# A nanobody against ribosome-binding factor A

A tryptophan near the C-terminus of ribosome-binding factor A from Aquificaceae marks one edge of the site studied here, which spans helices, strands and loops. The binder is a nanobody (VHH). All structures and outcomes are model predictions, so experiments might tell a different story.

Target: MSRKRERLSEQIREIIAGFVVENAPPDVGVVSITRVDLTKDGSMARVYFTVLPEENAKRVKEFLEENKKALISRIRKLRIKTIPHLEFEEDKELKIMEKLWGEDGKV

Starting nanobody: QVQLVESGGGLVQAGGSLRLSCAASGFTDSYAPMAWYRQAPGKEREWVAAIYLRGPLTKYADSVKGRFTISRDNAKNTVYLQMNSLKPEDTAVYYCYVIDRGAYWGQGTQVTVSA

A model of the two together, with the target as the first chain:
């Protein structure tokens, strides 16, 4: 993965994370934007999130989808040639990690 | 990169209070939330409370609402958990947790609440 793509992925992640902190209503929950996977050609960005309480995941996805145009508008300010389509997904890998922490006595 | 150090655990009688601290060092995402989890013997780790590092929003598990308060001190990069009206079922190891592109956990601090 190029350093340019890694930097852009982090910039997009930070834009979305900031938007959520500033704009999400309390009923959405406390959200972390954990990572952004940007395709090689920059046409798609898959945005991963977690939320507390965990049952609010559907509400978070709805909030992000409802605000997709506003998010894209903020991303355009990076002055990049290709504006990615955004896809939002709960970060299931972190949920697996948390389950493993709860299994006392395993090697 | 990120290190989390919990403190403030101990032994307390039911109805009492404790204040836990979580000091963060290293880089953290300026928008990342920090959270407290706890794990009682023989049980799964469960979420307790969360707070944004930059925003005012806090959230609590139903089992602790009205008794526990999460707060932060931006200057010290420290998050607190004020635990009041403690019950024996609050007995657990309490862990601090943050996501900064990966998940980071502290080593935990023991809280024991006697009847």
């Amino acid at each position: 993965m190029s350093r340019k793509r890694e930097r852009l992925s982090e910039q997009i992640r930070e834009i979305i994370a900031g938007f959520v902190v500033e704009n999400a209503p309390p009923d959405v929950g406390v959200v972390s934007i954990t990572r952004v996977d940007l395709t090689k050609d920059g046409s798609m960005a898959r945005v991963y999130f977690t939320v507390l309480p965990e049952e609010n995941a559907k509400r978070v996805k709805e909030f992000l989808e409802e605000n997709k145009k506003a998010l894209i508008s903020r991303i355009r300010k990076l002055r990049i040639k290709t504006i990615p389509h955004l896809e939002f997904e709960e970060d299931k890998e972190l949920k697996i990690m948390e389950k493993l922490w709860g299994e006392d006595g395993k090697v | 990169q990120v290190q989390l150090v919990e403190s403030g655990g101990g032994l307390v009688q039911a109805g009492g209070s404790l204040r836990l601290s979580c000091a963060a060092s290293g880089f953290t995402d300026s928008y990342a939330p920090m959270a407290w989890y706890r794990q009682a013997p023989g049980k799964e780790r469960e979420w307790v409370a969360a707070i944004y590092l930059r925003g005012p929003l806090t959230k609590y598990a139903d089992s602790v609402k009205g008794r526990f308060t999460i707060s932060r001190d931006n200057a010290k990069n420290t998050v607190y958990l004020q635990m009041n009206s403690l019950k024996p079922e609050d007995t657990a190891v309490y862990y601090c947790y943050v996501i900064d592109r990966g998940a980071y956990w502290g080593q935990g601090t023991q809280v024991t609440v006697s009847a």

Numbering runs sequentially along each chain, without an antibody scheme. Each mutant makes one change to the incumbent, the best nanobody so far.

## Tyrosines facing the target

Y52W changes a CDR2 tyrosine that rests on the target's V21, V30 and V31 and hydrogen-bonds to the V31 backbone. Is this mutant worth pursuing for binding?

Result: No, it is predicted to bind far worse, and no reliable pose emerges. Tryptophan is bulkier and lacks the hydroxyl, so it probably cannot reproduce tyrosine's fit.

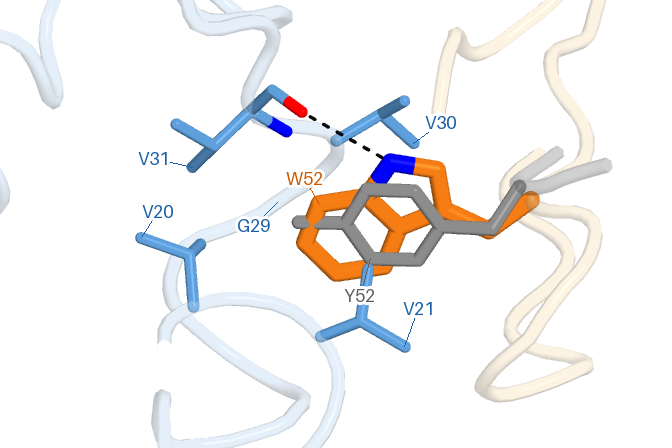
Y52W near the target's V21, V30 and V31, with the old side chain gray, the new one orange and target residues blue. Throughout, dashed lines are the polar contacts of just the one model drawn; some don't hold up in repeat predictions, and the text doesn't count them.

Y31P replaces a CDR1 ring lying against the target's A17, G18 and V21. Does it help the nanobody bind?

Result: No, predicted binding falls sharply, with no dependable placement on the target. Proline likely covers too little of this helix and may also distort CDR1.

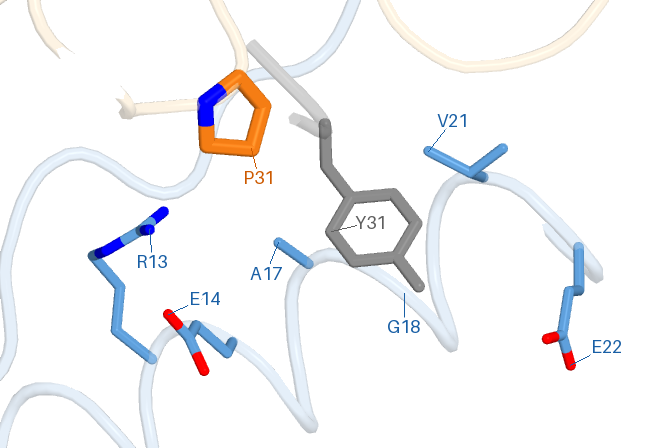
Y31P beside the target's A17, G18 and V21.

Y31L puts leucine at the same helix contact. Would it be expected to raise or lower binding?

Result: Lower it, most likely. Leucine keeps the target's A17 and G18 but misses V21, and the binder's R101 loses its salt bridge to the target's E10. A flat ring probably covers this patch better than a branched chain.

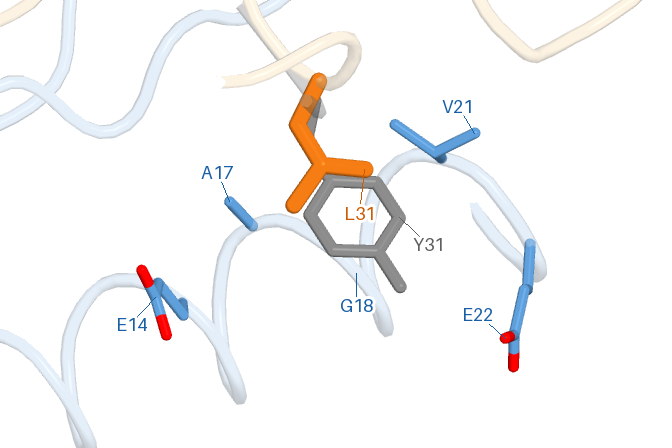
Y31L with the target's A17, G18 and V21.

Y97K replaces a CDR3 tyrosine that hydrogen-bonds to the target's E98. Does it qualify as an improvement?

Result: It doesn't; computed binding drops steeply and the pose becomes uncertain. Lysine could in principle pair with glutamate, but a flexible, charged chain may be costly to bury here.

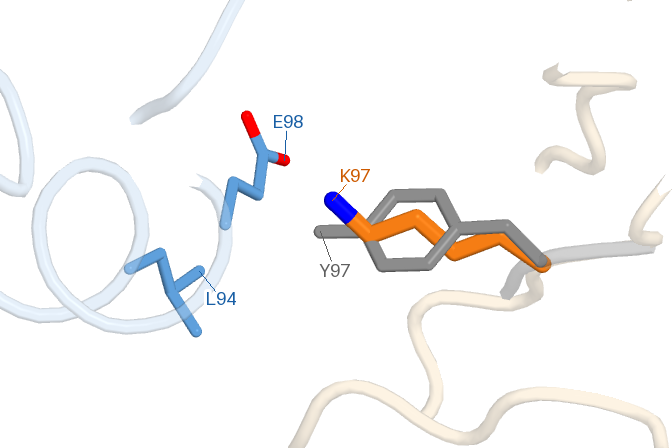
Y97K laid onto the earlier design's pose, near the target's L94 and E98.

## Around the target's strands and first helix

K59F changes a CDR2 lysine that hydrogen-bonds to the backbone of the target's P26 and leans on G29 and V30. Does the mutant stick better?

Result: Yes, predicted binding improves, and K59F joins the incumbent. Phenylalanine gives up the hydrogen bond and lies against all three residues. Some neighboring contacts disappear, including the binder's L57 against the target's P26. This largely nonpolar patch probably prefers an uncharged partner.

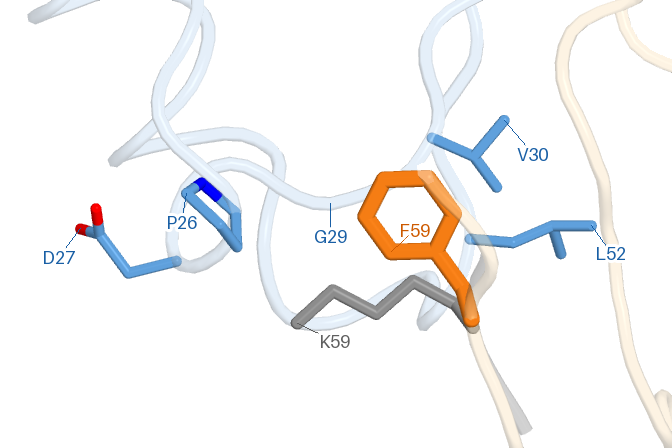
K59F against the target's P26, G29 and V30.

I99Q alters a CDR3 isoleucine nestled among the target's S32, T34, T50 and L94. Does it bind more tightly than the incumbent?

Result: No, modelled binding is weaker. Glutamine keeps the other contacts but loses T50. Despite the nearby hydroxyls, this spot seems to suit a branched hydrocarbon better than an amide.

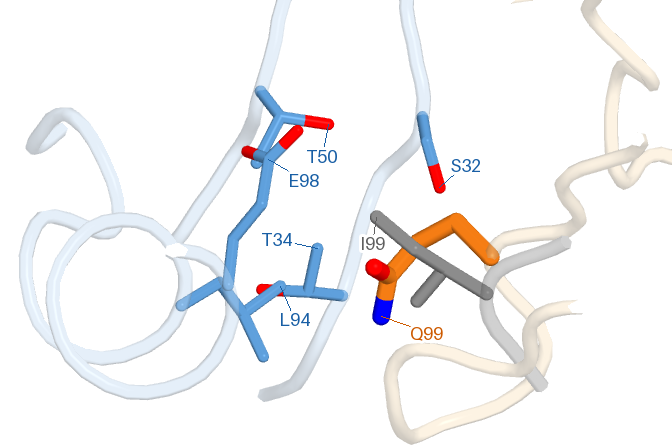
I99Q among the target's S32, T34, T50 and L94.

D29N neutralizes a CDR1 aspartate that lies against the target's R13 and forms a salt bridge with it. Is it worth taking further?

Result: No, it is predicted to bind much worse. Asparagine only grazes R13, and the binder's R101 no longer nestles against the target's E10. Since the shape hardly changes, the lost charge is the likely cause.

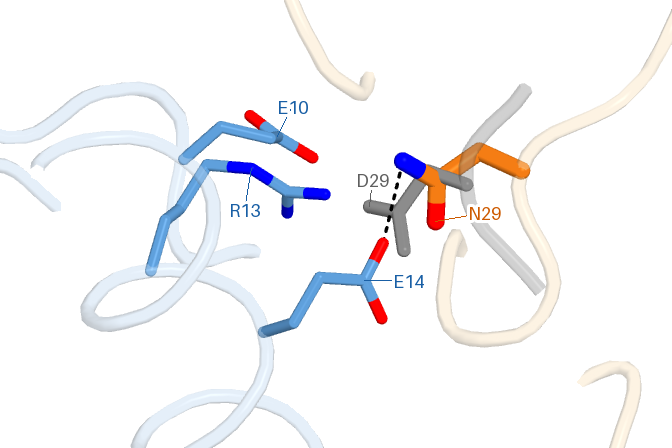
D29N near the target's E10 and R13.

Y52S shrinks the tyrosine that covers the target's V21 and V30 and bonds to the V31 backbone. Does binding go up?

Result: No, it goes far down in the prediction, and no convincing complex forms. Serine has a hydroxyl but no ring to carry it across the valines. Together with Y52W, this suggests the position needs tyrosine's particular size and reach.

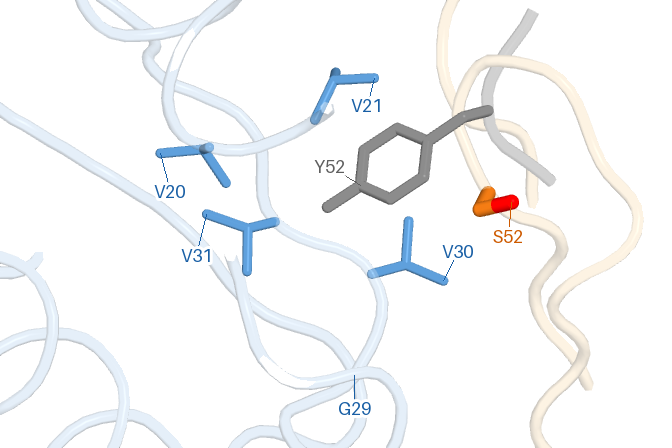
Y52S near the target's V21, V30 and V31.

R101H changes a CDR3 arginine that forms a salt bridge with the target's E10 while sitting near the like-charged R13. Should we expect stronger or weaker binding?

Result: Stronger, most likely, and R101H is carried forward with K59F. Histidine rests against E10 and hydrogen-bonds to it. Being mostly neutral, it probably keeps a useful partner while escaping repulsion from R13.

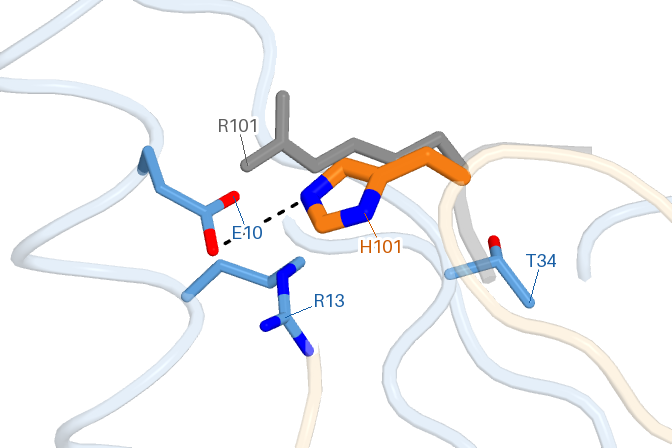
R101H near the target's E10 and R13.

## The V30 patch and the flanking helices

F59M replaces the ring lying on the target's P26, G29 and V30. Does it count as a gain in binding?

Result: It doesn't; predicted binding is about flat, so F59 stays. Methionine trades P26 for the target's P53, while the binder's L57 regains P26. Other contacts come and go, and the rearrangements apparently balance.

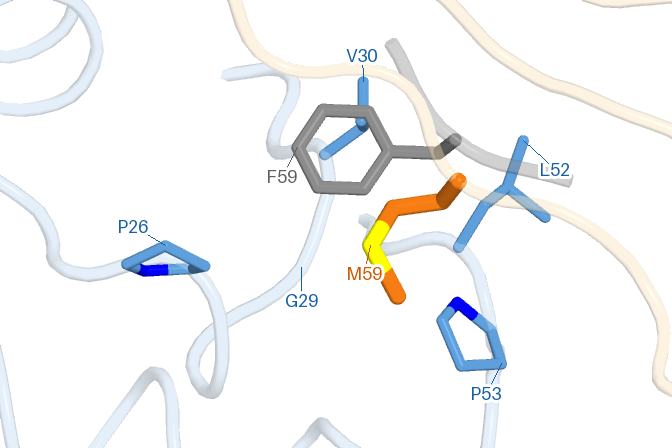
F59M with the target's P26, G29, V30 and P53.

Y97H swaps rings at the CDR3 position that touches and hydrogen-bonds to the target's E98. Does the nanobody hold on better?

Result: Yes, computed binding improves, and Y97H enters the incumbent. Histidine keeps the hydrogen bond, and the binder's A103 now meets E98. A compact polar ring may let CDR3 settle closer, without the full charge and flexibility of lysine.

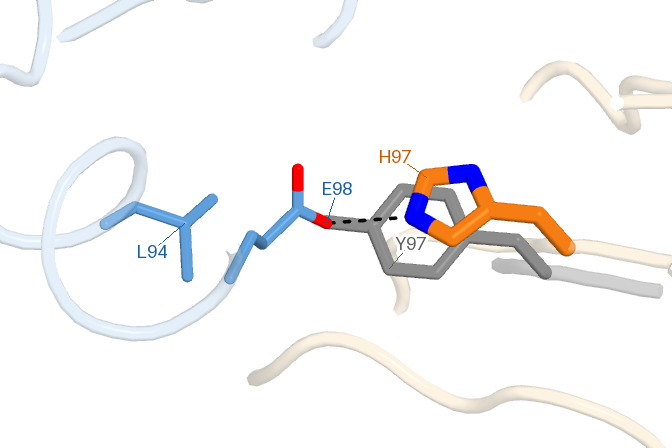
Y97H beside the target's L94 and E98.

Y31F removes the hydroxyl from the ring covering the target's A17, G18 and V21. Is binding any tighter?

Result: No, it is essentially unchanged in the model, and Y31 remains. Phenylalanine makes the same contacts. Set beside the leucine and proline mutants, this points to the ring as the useful part.

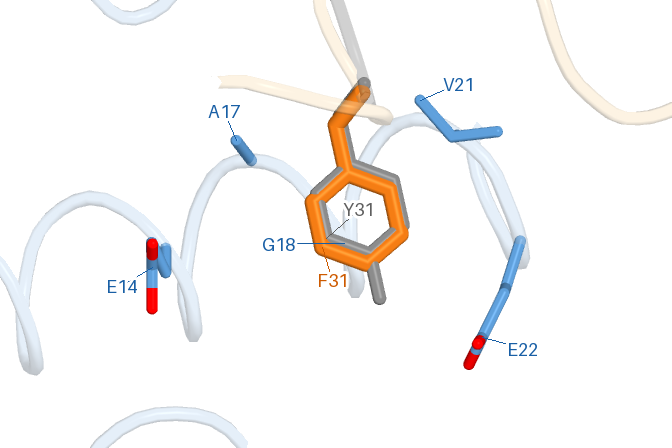
Y31F over the target's A17, G18 and V21.

F59T puts a small, branched side chain where phenylalanine meets the target's P26, G29 and V30. Does it merit pursuing?

Result: Not for binding, which is predicted to stay about level. Threonine touches the target's V30 and P53, while the binder's L57 takes over P26 and G29. That neighbor seems to compensate for the missing ring.

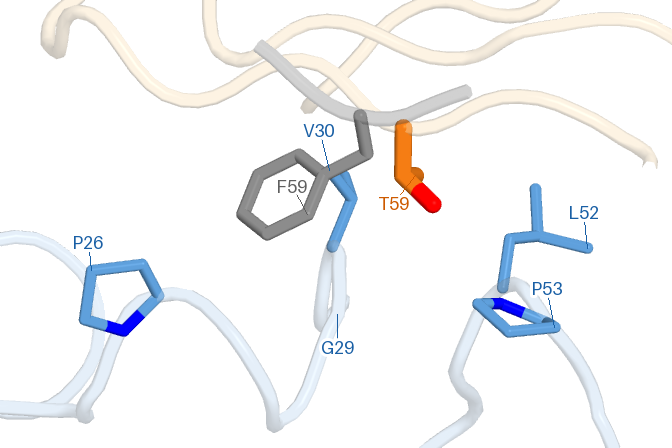
F59T near the target's P26, G29, V30 and P53.

## The target's R13 and the surface around P26

D29L puts a hydrocarbon in place of the aspartate paired with the target's R13. Does it strengthen binding?

Result: No, predicted binding falls a long way. Leucine finds no lasting contact, and the binder's I99 and A103 lose the target's T50 and E98, respectively. As with asparagine, the missing salt bridge is the likely problem.

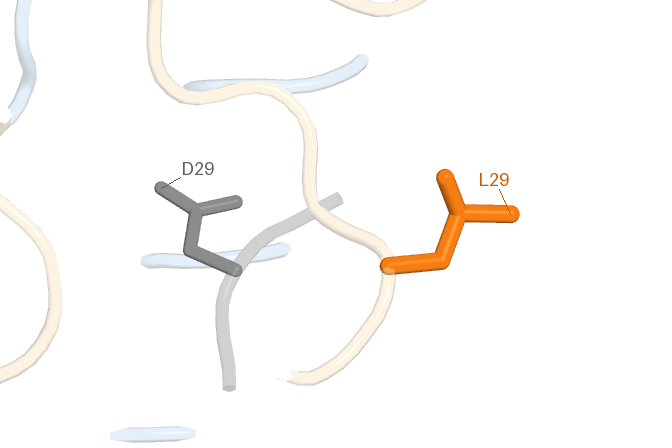
D29L, with the old binder laid onto the new pose and no target residue close enough to draw.

D29W offers the target's R13 a large aromatic ring instead of that salt bridge. Which way would binding be expected to move?

Result: Down, most likely. Tryptophan can stack with arginine, but here it makes no stable contact with the target. The contacts do not explain why the loss is milder than with asparagine or leucine.

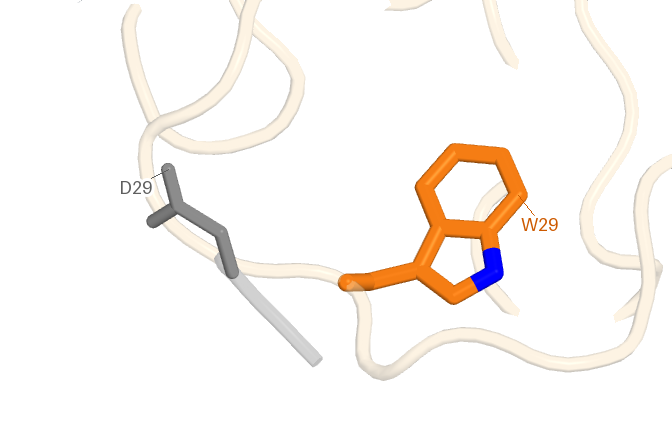
D29W, with the old binder laid onto the new pose and no target residue near enough to show.

F59V replaces the ring on the target's P26, G29 and V30 with a short hydrocarbon. Does it qualify as an advance?

Result: It doesn't; modelled binding holds roughly steady, and F59 is kept. Valine meets the target's V30, L52 and P53, and the binder's L57 again covers P26 and G29. The patch appears to accept several uncharged shapes.

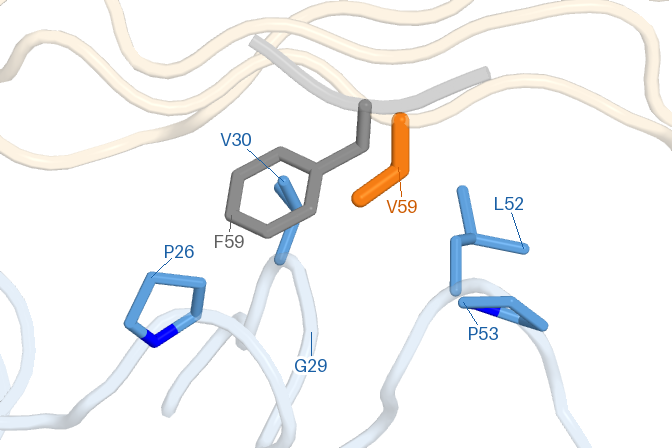
F59V with the target's V30, L52 and P53.

F59W enlarges the ring resting on the target's P26, G29 and V30. Does this mutant grip better?

Result: No, predicted binding is worse. Tryptophan touches G29 and V30 and hydrogen-bonds to the P26 backbone, as lysine did. That bond seems to bring no net advantage, and the larger ring may fit awkwardly.

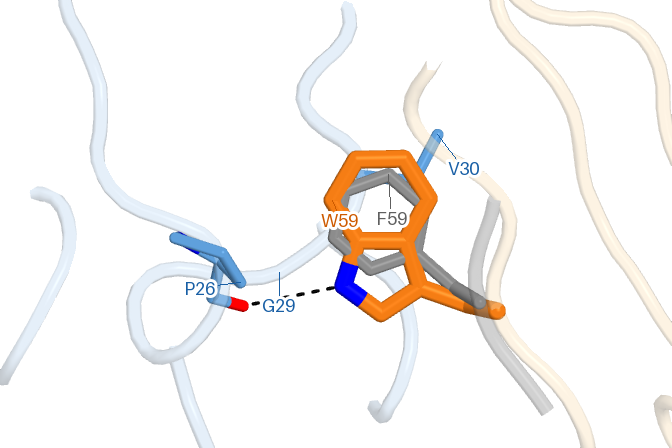
F59W against the target's P26, G29 and V30.

## The whole interface

The best design carries K59F, R101H and Y97H. It is predicted to bind far better than the starting nanobody, and its modelled interface is confident.

Final nanobody: QVQLVESGGGLVQAGGSLRLSCAASGFTDSYAPMAWYRQAPGKEREWVAAIYLRGPLTFYADSVKGRFTISRDNAKNTVYLQMNSLKPEDTAVYYCHVIDHGAYWGQGTQVTVSA

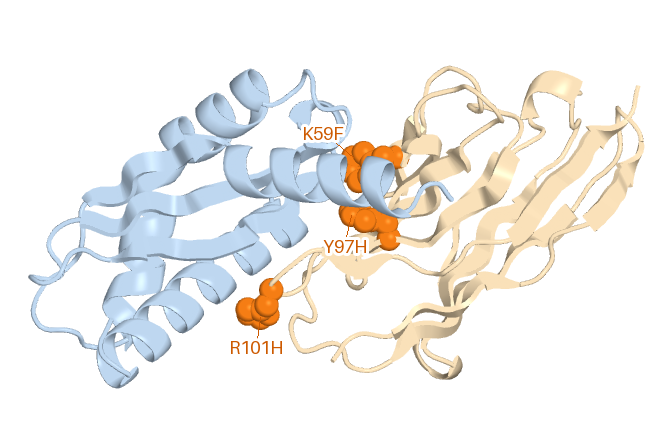
The final complex, with the target pale blue, the binder pale orange and side chains that differ from the start as orange spheres.

The predictions favor keeping three packing contacts: tyrosine at binder position 52 for the target's V21, V30 and V31 backbone; tyrosine or phenylalanine at 31 over the target's A17, G18 and V21; and isoleucine at 99 against the target's strands and L94. The binder's framework also contributes, with W47 on the target's L52 and P53 and W105 on its W101, though neither was varied.

Among polar contacts, they favor aspartate at binder position 29 opposite the target's R13, and histidines at 97 and 101 to hydrogen-bond with the target's E98 and E10. Binder position 59 is more forgiving, with phenylalanine, methionine, threonine and valine faring about equally.

The predictions argue against losing the charge at binder position 29, removing the ring at 31, resizing the tyrosine at 52, or placing glutamine at 99 or tryptophan at 59. They also favor uncharged alternatives to lysine or arginine at 59, 97 and 101, even where a target glutamate lies within reach.